User: The target is a gammaproteobacterial ribonuclease P protein component: MGTVQVRVVLRGLVSSSASFGSERRLTHKSEYDWVFKQPDFRIRRNPCTILARHTSLEFTRLGVIVGKRCARAAVVRNRIKRIIRESFRTEDFEGTLLDIVVIAQPSAATRSTRELSDILRESWRQLSL
The starting binder is a nanobody, numbered sequentially rather than by an antibody scheme: QVQLQESGGGLVQAGGSLRLSCAASGSTSGIKDMGWYRQAPGKEREFVAGIFFGGIIYYADSVKGRFTISRDNDTVYLQMNSLKPEDTAVYYCAADADDPGRKGYLRRYWGQGTQVTVSS

Backbone model:
């Protein structure tokens, strides 16, 4: 167990399993607009629409849109966002570097955590292929 | 095959209003999302507004509060109020429909565009 493995483990824990910091998020409107301007991928898996565009960054980023038309109650919108972000955070996007926007549809509000997570996992795999 | 036909463009003075329409025809049962883009002379085409399956709507910041997108079946509309000279552009309708060649993916179709000119 050399010094290199310790650094990799610490780096891996921060980057792969625990971290969803600002560098992994689309935090500005212009970053969303850039994806909408010319998405390379447009995927529809009910209850999600997913737009993705190749990025020159060294990691994949996520933006999430869950509007009041999707769910009026803020607690419901926050639940949907959390499920999407957690699914993204635990996905390995090796070799695929994208800016991704997930748009949740109203039927997302009535999906179980398992159902939504399964749909998202399949969607991430579809983007990686 | 999806064909898109825009209408409603024209010349209007600043502060005025226009309503754009875009009707889809052909194999329209697979259309999921529709939207509007615009291209001003010498600039790249830019996103204006989109309406996604289930009625989810997204606007570019430059038009939010002034433009309203709506959809009735395979026709999408753009109500443009409080028009400014910088809104002058060719406006393009876009539709995303099921891609027969790639399951789960959407294919983008474009209209021919309609000119909107806002004079001061």
């Amino acid at each position: 167990m050399g010094t290199v493995q310790v650094r990799v483990v610490l780096r891996g824990l921060v980057s792969s399993s625990a971290s969803f910091g600002s560098e992994r998020r689309l935090t500005h409107k212009s970053e969303y607009d850039w994806v909408f301007k010319q998405p390379d991928f447009r995927i529809r898996r009910n209850p999600c629409t997913i737009l993705a565009r190749h990025t020159s960054l060294e990691f994949t980023r996520l933006g999430v849109i869950v509007g009041k038309r999707c769910a009026r109650a803020a607690v419901v919108r926050n639940r949907i966002k959390r499920i999407i972000r957690e699914s993204f955070r635990t996905e390995d996007f090796e070799g695929t570097l994208l800016d991704i926007v997930v748009i949740a549809q109203p039927s997302a509000a009535t999906r179980s955590t398992r159902e939504l997570s399964d749909i998202l996992r399949e969607s991430w795999r579809q983007l990686s292929l | 095959q999806v064909q898109l036909q825009e209408s409603g463009g024209g010349l209007v003075q600043a502060g005025g209003s226009l309503r754009l329409s875009c009707a889809a025809s052909g194999s329209t049962s697979g259309i999921k999302d529709m939207g509007w883009y615009r291209q001003a002379p010498g600039k790249e085409r830019e996103f204006v507004a989109g309406i996604f399956f289930g009625g989810i709507i997204y606007y570019a910041d430059s038009v939010k509060g002034r433009f309203t997108i709506s959809r009735d079946n395979d026709t999408v509309y753009l109500q443009m109020n409080s028009l400014k000279p910088e809104d002058t552009a060719v406006y393009y309708c876009a539709a995303d429909a099921d891609d027969p060649g790639r399951k789960g993916y959407l294919r983008r179709y474009w209209g021919q565009g309609t000119q909107v000119t806002v004079s001061s």
How does it sit?

Advisor: All structures and outcomes here are computed, with each effect on binding judged from how a predicted interface rates rather than from measurement.

The binder's CDR3 runs along the target strand carrying Arg42, Ile43 and Arg44. CDR2 covers target Phe36 and Ile103 and reaches the loop at Arg69. Framework residues meet the helix bearing target Lys29 and Lys37, forming salt bridges with both. Each trial is compared with the best design so far, called the reference.

User: What does the binder's Tyr58→Glu do, in CDR2?

Advisor: Tyr58 lies against target Lys29, Phe36 and Ile65 and hydrogen-bonds to Asp33. The calculation strongly disfavors the mutation, and no reliable pose emerges. Glutamate probably fails to replace the ring's nonpolar surface while bringing negative charge toward Asp33.

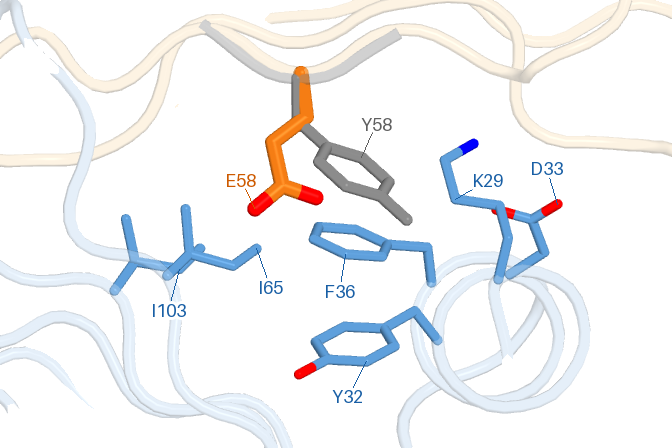
Tyr58→Glu is laid onto the reference pose near target Lys29, Asp33, Phe36 and Ile65, with the old side chain gray, the new one orange and target residues blue. Dashes in these pictures mark polar contacts in a single prediction; the discussion ignores those that don't recur across predictions.

User: And Leu106→Arg, in CDR3?

Advisor: Leu106 pairs its backbone with target Arg42 and rests against Arg42 and Arg44. This mutation is strongly disfavored too, leaving the complex uncertain. Leucine can lie along the arginines' hydrocarbon stems, whereas another arginine would likely be repelled.

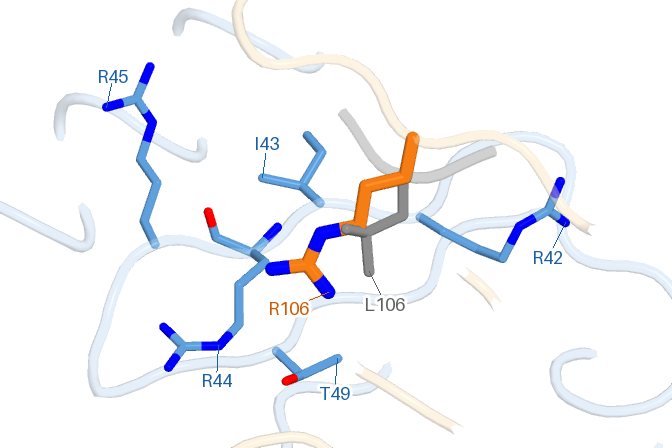
Leu106→Arg is laid onto the reference pose beside target Arg42 and Arg44.

User: What about its neighbor, Tyr105→Leu?

Advisor: Tyr105 contacts target Ile43 and Gln126 and hydrogen-bonds to the Gln126 backbone. Leucine is disfavored. It touches both residues but lacks the hydrogen bond, and binder Ile56 loses contact with target Arg69, Cys70 and Pro106. A flat ring may seat this loop better.

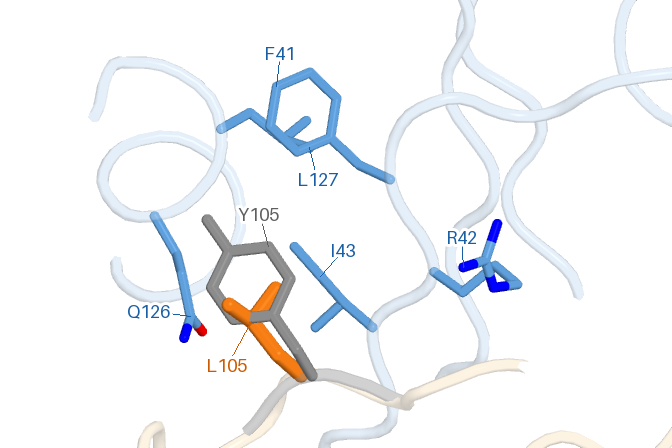
Tyr105→Leu is shown with target Phe41, Ile43 and Gln126.

User: How does Gly104→Arg fare?

Advisor: This CDR3 glycine makes a backbone hydrogen bond with target Arg44. The calculation disfavors arginine here. The bond survives, but the new side chain lies against target Arg45, so charge repulsion is a plausible cost.

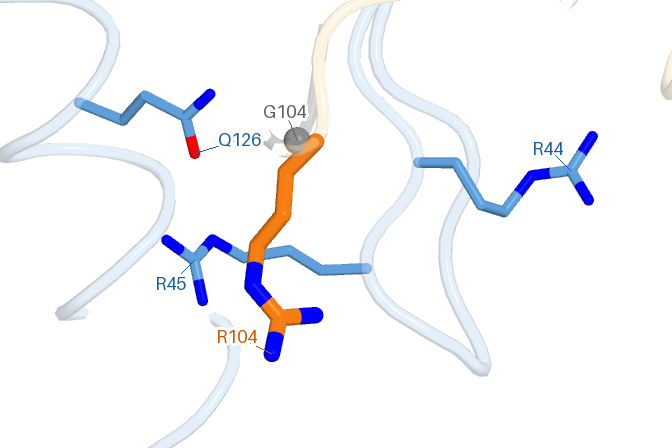
Gly104→Arg is shown with target Arg44, Arg45 and Gln126.

User: What happens with Phe53→Ser, in CDR2?

Advisor: Phe53 leans on target Arg44 and Gln105. Serine is favored, and this design becomes the reference. It hydrogen-bonds to Arg44, while binder Asp61 now sits near the like-charged target Asp33. A small polar residue seems to suit these polar neighbors better than a bulky ring.

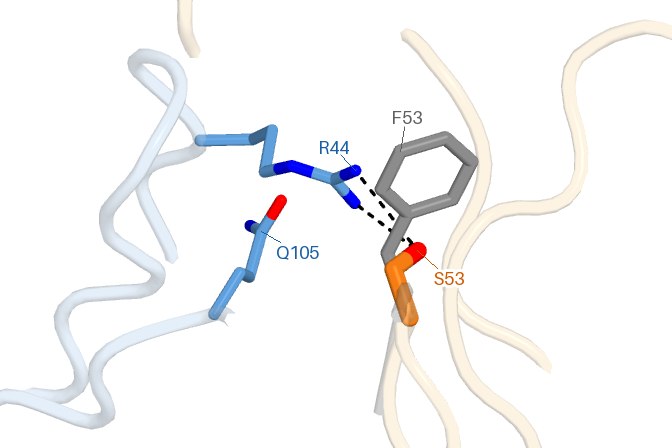
Phe53→Ser is shown between target Arg44 and Gln105.

User: Suppose Phe52→Ile, Tyr59→Thr and Gly104→Tyr come together?

Advisor: In CDR2, Phe52 touches target Phe36, Thr49 and Ile103, and Tyr59's backbone bonds to target Lys29. Gly104 pairs with target Arg44. The combination is strongly disfavored by the calculation.

Ile52 keeps only Ile103, Thr59 has no stable contact, and Tyr104 retains the backbone bond while touching Arg45. Binder Ile56 also lets go of target Arg69 and Cys70, and Tyr58 loses a hydrogen bond to Lys29. CDR2 appears to loosen, though no single mutation can be blamed.

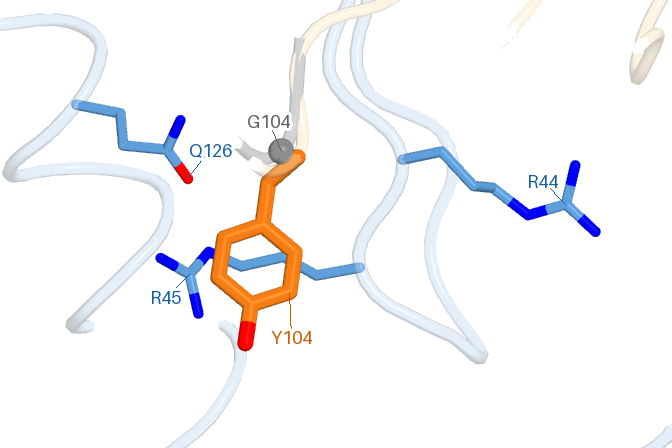
Gly104→Tyr is shown with target Arg44, Arg45 and Gln126.

User: And Lys32→Arg with Phe52→Leu and Tyr59→Asn?

Advisor: Lys32, in CDR1, rests on target Arg44, while Phe52 and Tyr59 have the contacts just described. The calculation strongly disfavors this set and yields no dependable pose. Losing the ring at 52 is a feature shared with the previous trial, but both also change position 59, so the cause stays open.

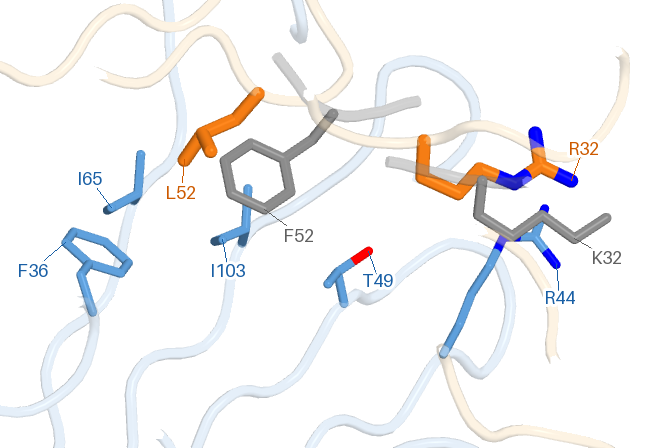
Phe52→Leu and Lys32→Arg are shown with target Phe36, Arg44, Thr49 and Ile103.

User: What of Lys32→Gln, Gly104→Asn and Tyr105→Phe?

Advisor: Lys32 and Gly104 both meet target Arg44. Tyr105 sits against target Phe41, Ile43 and Gln126, bonding to the Gln126 backbone. The trio is favored, and all three mutations enter the reference.

Gln32 hydrogen-bonds to Arg44, while binder Ser53 trades its own bond there for contact with target Gln105. Asn104 keeps the backbone pairing and touches Arg45. Phe105 preserves the packing without the hydroxyl, so that hydrogen bond looks dispensable. Removing positive charge beside Arg44 may help, but the credit belongs to the set.

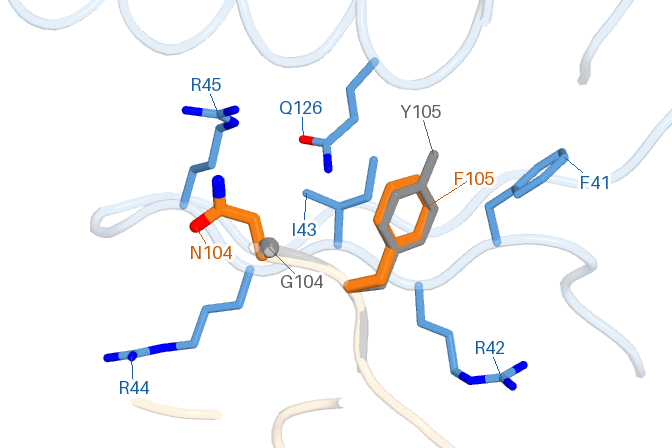
Tyr105→Phe and Gly104→Asn are shown with target Phe41, Ile43, Arg44, Arg45 and Gln126.

User: How about Phe52→Tyr, Ser53→Phe and Lys103→Pro?

Advisor: Phe52 contacts target Phe36 and Ile103, Ser53 touches target Gln105, and Lys103, in CDR3, bonds through its backbone to target Gln126. Together the mutations are disfavored. Those contacts all persist, Phe53 adds target Arg44, and binder Gly54 gains a backbone bond to target Arg69. The contacts don't explain the decline, although it agrees with the earlier preference for serine at 53.

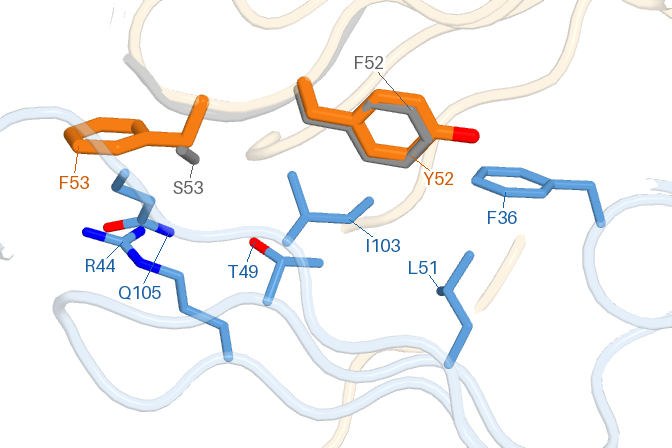
Phe52→Tyr and Ser53→Phe are shown with target Phe36, Arg44, Ile103 and Gln105.

User: What do Ser53→Ala, Gly54→Asp and Arg108→Trp do?

Advisor: Ser53 touches target Gln105, Gly54 only grazes target Pro106, and Arg108, in CDR3, lies against the like-charged target Arg42. This combination is strongly disfavored, with no trustworthy placement of the binder. Any benefit from removing that charge could be masked by the CDR2 changes or by tryptophan's bulk.

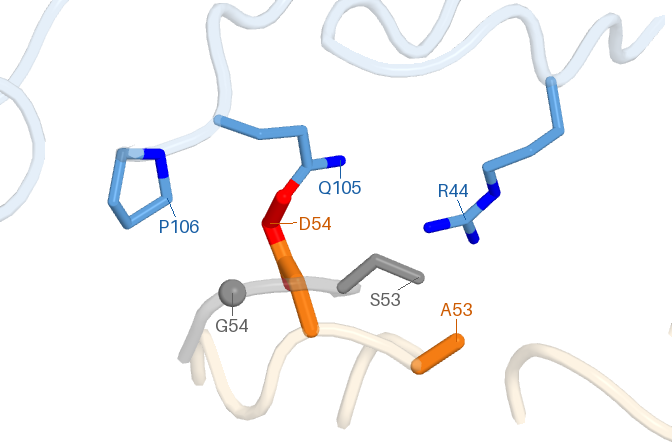
Gly54→Asp and Ser53→Ala are shown near target Arg44, Gln105 and Pro106.

User: And Tyr59→Gln by itself?

Advisor: Tyr59 meets target Lys29 through a backbone hydrogen bond. The calculation favors glutamine, which is carried into the reference. The same bond remains and no new contact appears, so the interface offers no clear explanation.

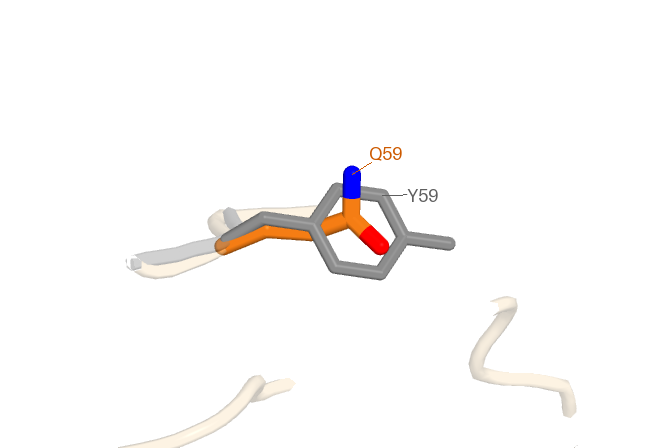
Tyr59→Gln is shown with no target residue close enough to be drawn.

User: What does Gly54→Asp do alone?

Advisor: Gly54 just brushes target Pro106. Aspartate is strongly disfavored. It contacts target Gln105 and Pro106 and adds a backbone hydrogen bond to Gln105, but binder Ser53 loses Gln105 and binder Ile57 loses target Arg69. The added side chain may displace the loop, and could account for much of the earlier result with Ala53 and Trp108.

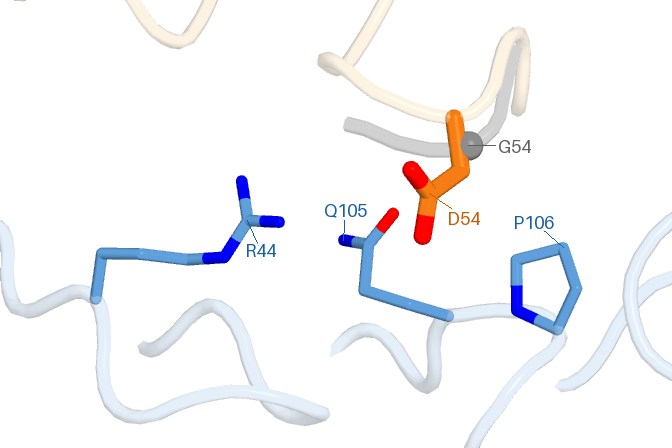
Gly54→Asp is shown with target Arg44, Gln105 and Pro106.

User: And Gly54→Ser?

Advisor: It replaces the same glycine beside target Pro106, and the calculation strongly disfavors it as well. Ser54 skims target Arg69 and Gln105, while binder Ser53 loses Gln105 and Ile56 loses target Arg69 and Ile103. In CDR3, Asp98 gains a salt bridge to target Arg44 and Leu106 reaches target Ile43, without compensating. Since even a small neutral residue is costly, the loop probably needs glycine's compactness or backbone freedom.

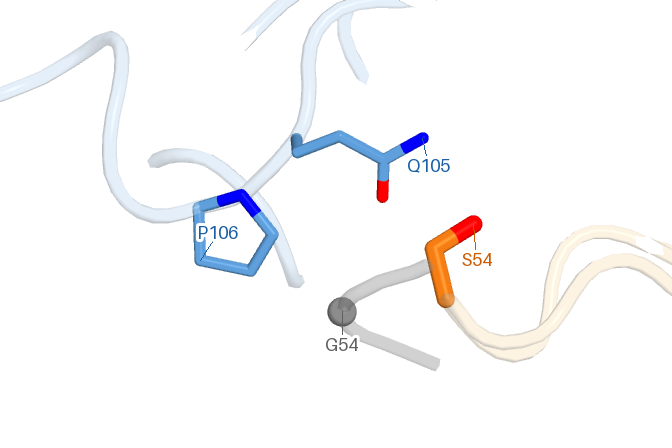
Gly54→Ser is shown beside target Gln105 and Pro106.

User: Where does Ser53→Trp land?

Advisor: Ser53 rests against target Gln105. Tryptophan comes out strongly disfavored. It contacts target Arg44, Asn46 and Gln105, with a backbone bond to Gln105. Binder Phe52 gains target Leu51 and Gly54 bonds to target Arg69, but Ile57 loses Arg69. As with phenylalanine, bulk here may shift CDR2 at a cost that extra contacts do not repay.

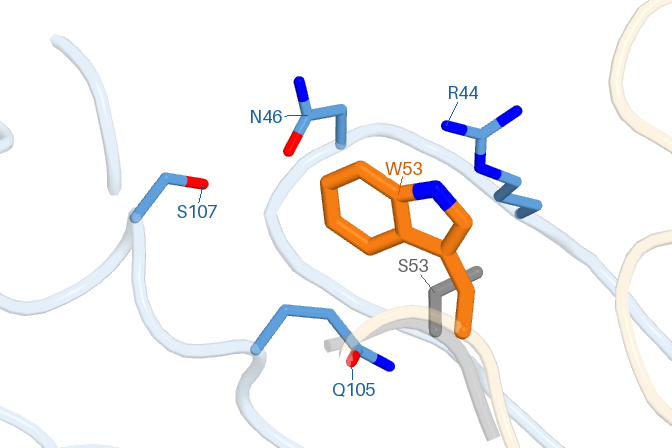
Ser53→Trp is shown with target Arg44, Asn46, Gln105 and Ser107.

User: What about Asp96→Ser, in CDR3?

Advisor: Asp96 lies against target Arg42 and forms a salt bridge with it. The mutation is strongly disfavored by the calculation. Serine hardly reaches Arg42, and binder Ile57 loses target Arg69. Binder Asp98 pairs with target Arg44 and Leu106 touches target Ile43, but these apparently cannot replace a negative charge at Arg42.

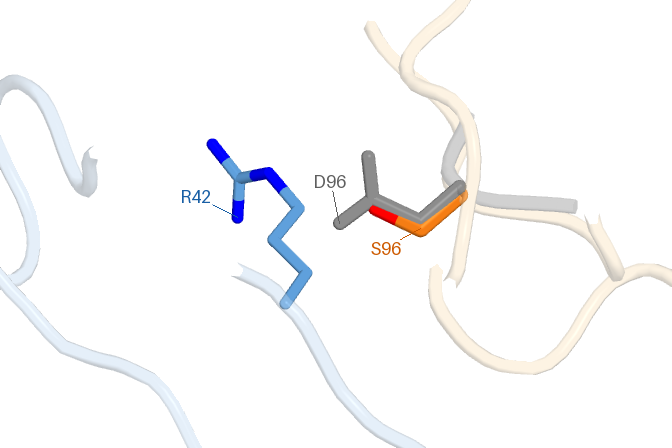
Asp96→Ser is shown beside target Arg42.

User: How does Tyr58→Asp compare?

Advisor: Tyr58 now hydrogen-bonds to target Lys29 and Asp33 while contacting Lys29, Phe36 and Ile65. The calculation strongly disfavors aspartate, and the pose is unresolved. This echoes glutamate, suggesting that an acid suits this partly nonpolar site poorly despite the nearby lysine. Lost bulk and added charge cannot be separated.

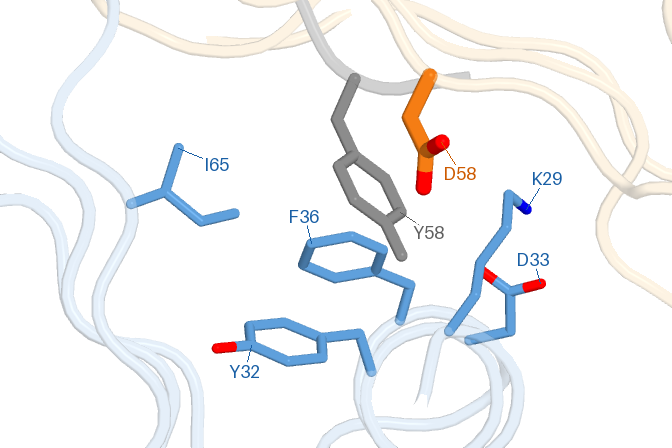
Tyr58→Asp is shown with target Lys29, Tyr32, Asp33, Phe36 and Ile65.

User: And Ile57→Glu, in CDR2?

Advisor: Ile57 lies against target Arg69. Glutamate is disfavored, so the reference stands. It does form a salt bridge with Arg69, but binder Asp61 loses its bridge to target Lys29 while gaining a backbone bond to target Asp33, and Asp96 packs less closely against target Arg42. The new charge pair may not be worth those shifts.

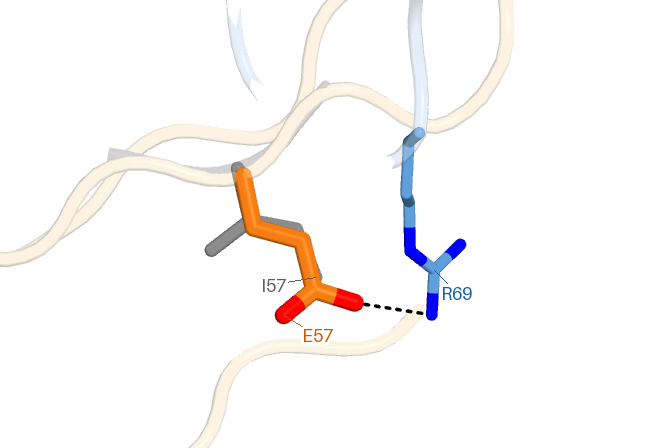
Ile57→Glu is shown beside target Arg69.

User: Which design is best overall?

Advisor: It is the one carrying Lys32→Gln, Phe53→Ser, Tyr59→Gln, Gly104→Asn and Tyr105→Phe. The calculation strongly favors it over the start and models its interface with confidence, though actual binding is unknown.
Its sequence is: QVQLQESGGGLVQAGGSLRLSCAASGSTSGIQDMGWYRQAPGKEREFVAGIFSGGIIYQADSVKGRFTISRDNDTVYLQMNSLKPEDTAVYYCAADADDPGRKNFLRRYWGQGTQVTVSS

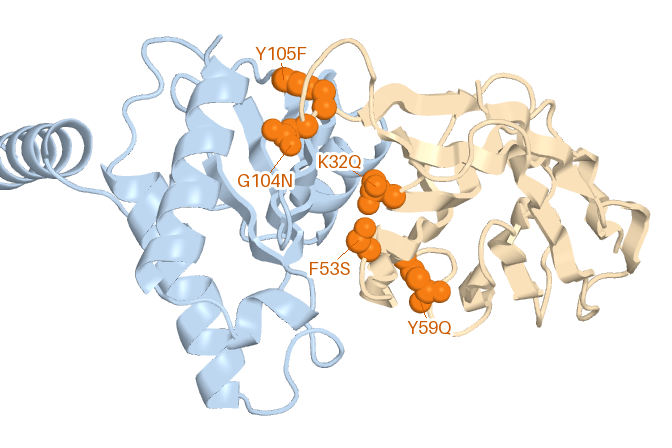
The final complex is shown with the target pale blue, the binder pale orange and the side chains that differ from the start as orange spheres.

User: So what does this target want from a binder?

Advisor: Along the target's arginine-rich strand, the predictions favor CDR3 backbone pairing at binder positions 104 and 106, with Asp96 countering target Arg42 and nonpolar Leu106 lying across Arg42 and Arg44. They prefer an aromatic ring at 105, against target Phe41, Ile43 and Gln126. Neutral, polar Gln32 and Asn104 fit too, though their support comes only from a combined trial.

In CDR2, they favor Tyr58 between target Lys29, Asp33 and Phe36, a small serine at 53, glycine at 54, isoleucine at 57 and, for unclear reasons, glutamine at 59. Phe52 and Ile56 cover target Ile103, and framework Glu44 and Asp61 pair with target Lys37 and Lys29, but none of those binder positions is varied alone.

The predictions argue against arginine at 104 or 106, acids at 57 or 58, large rings at 53, side chains at 54 and removal of the charge at 96. An added contact or salt bridge is not enough to expect stronger binding when neighboring residues lose their hold.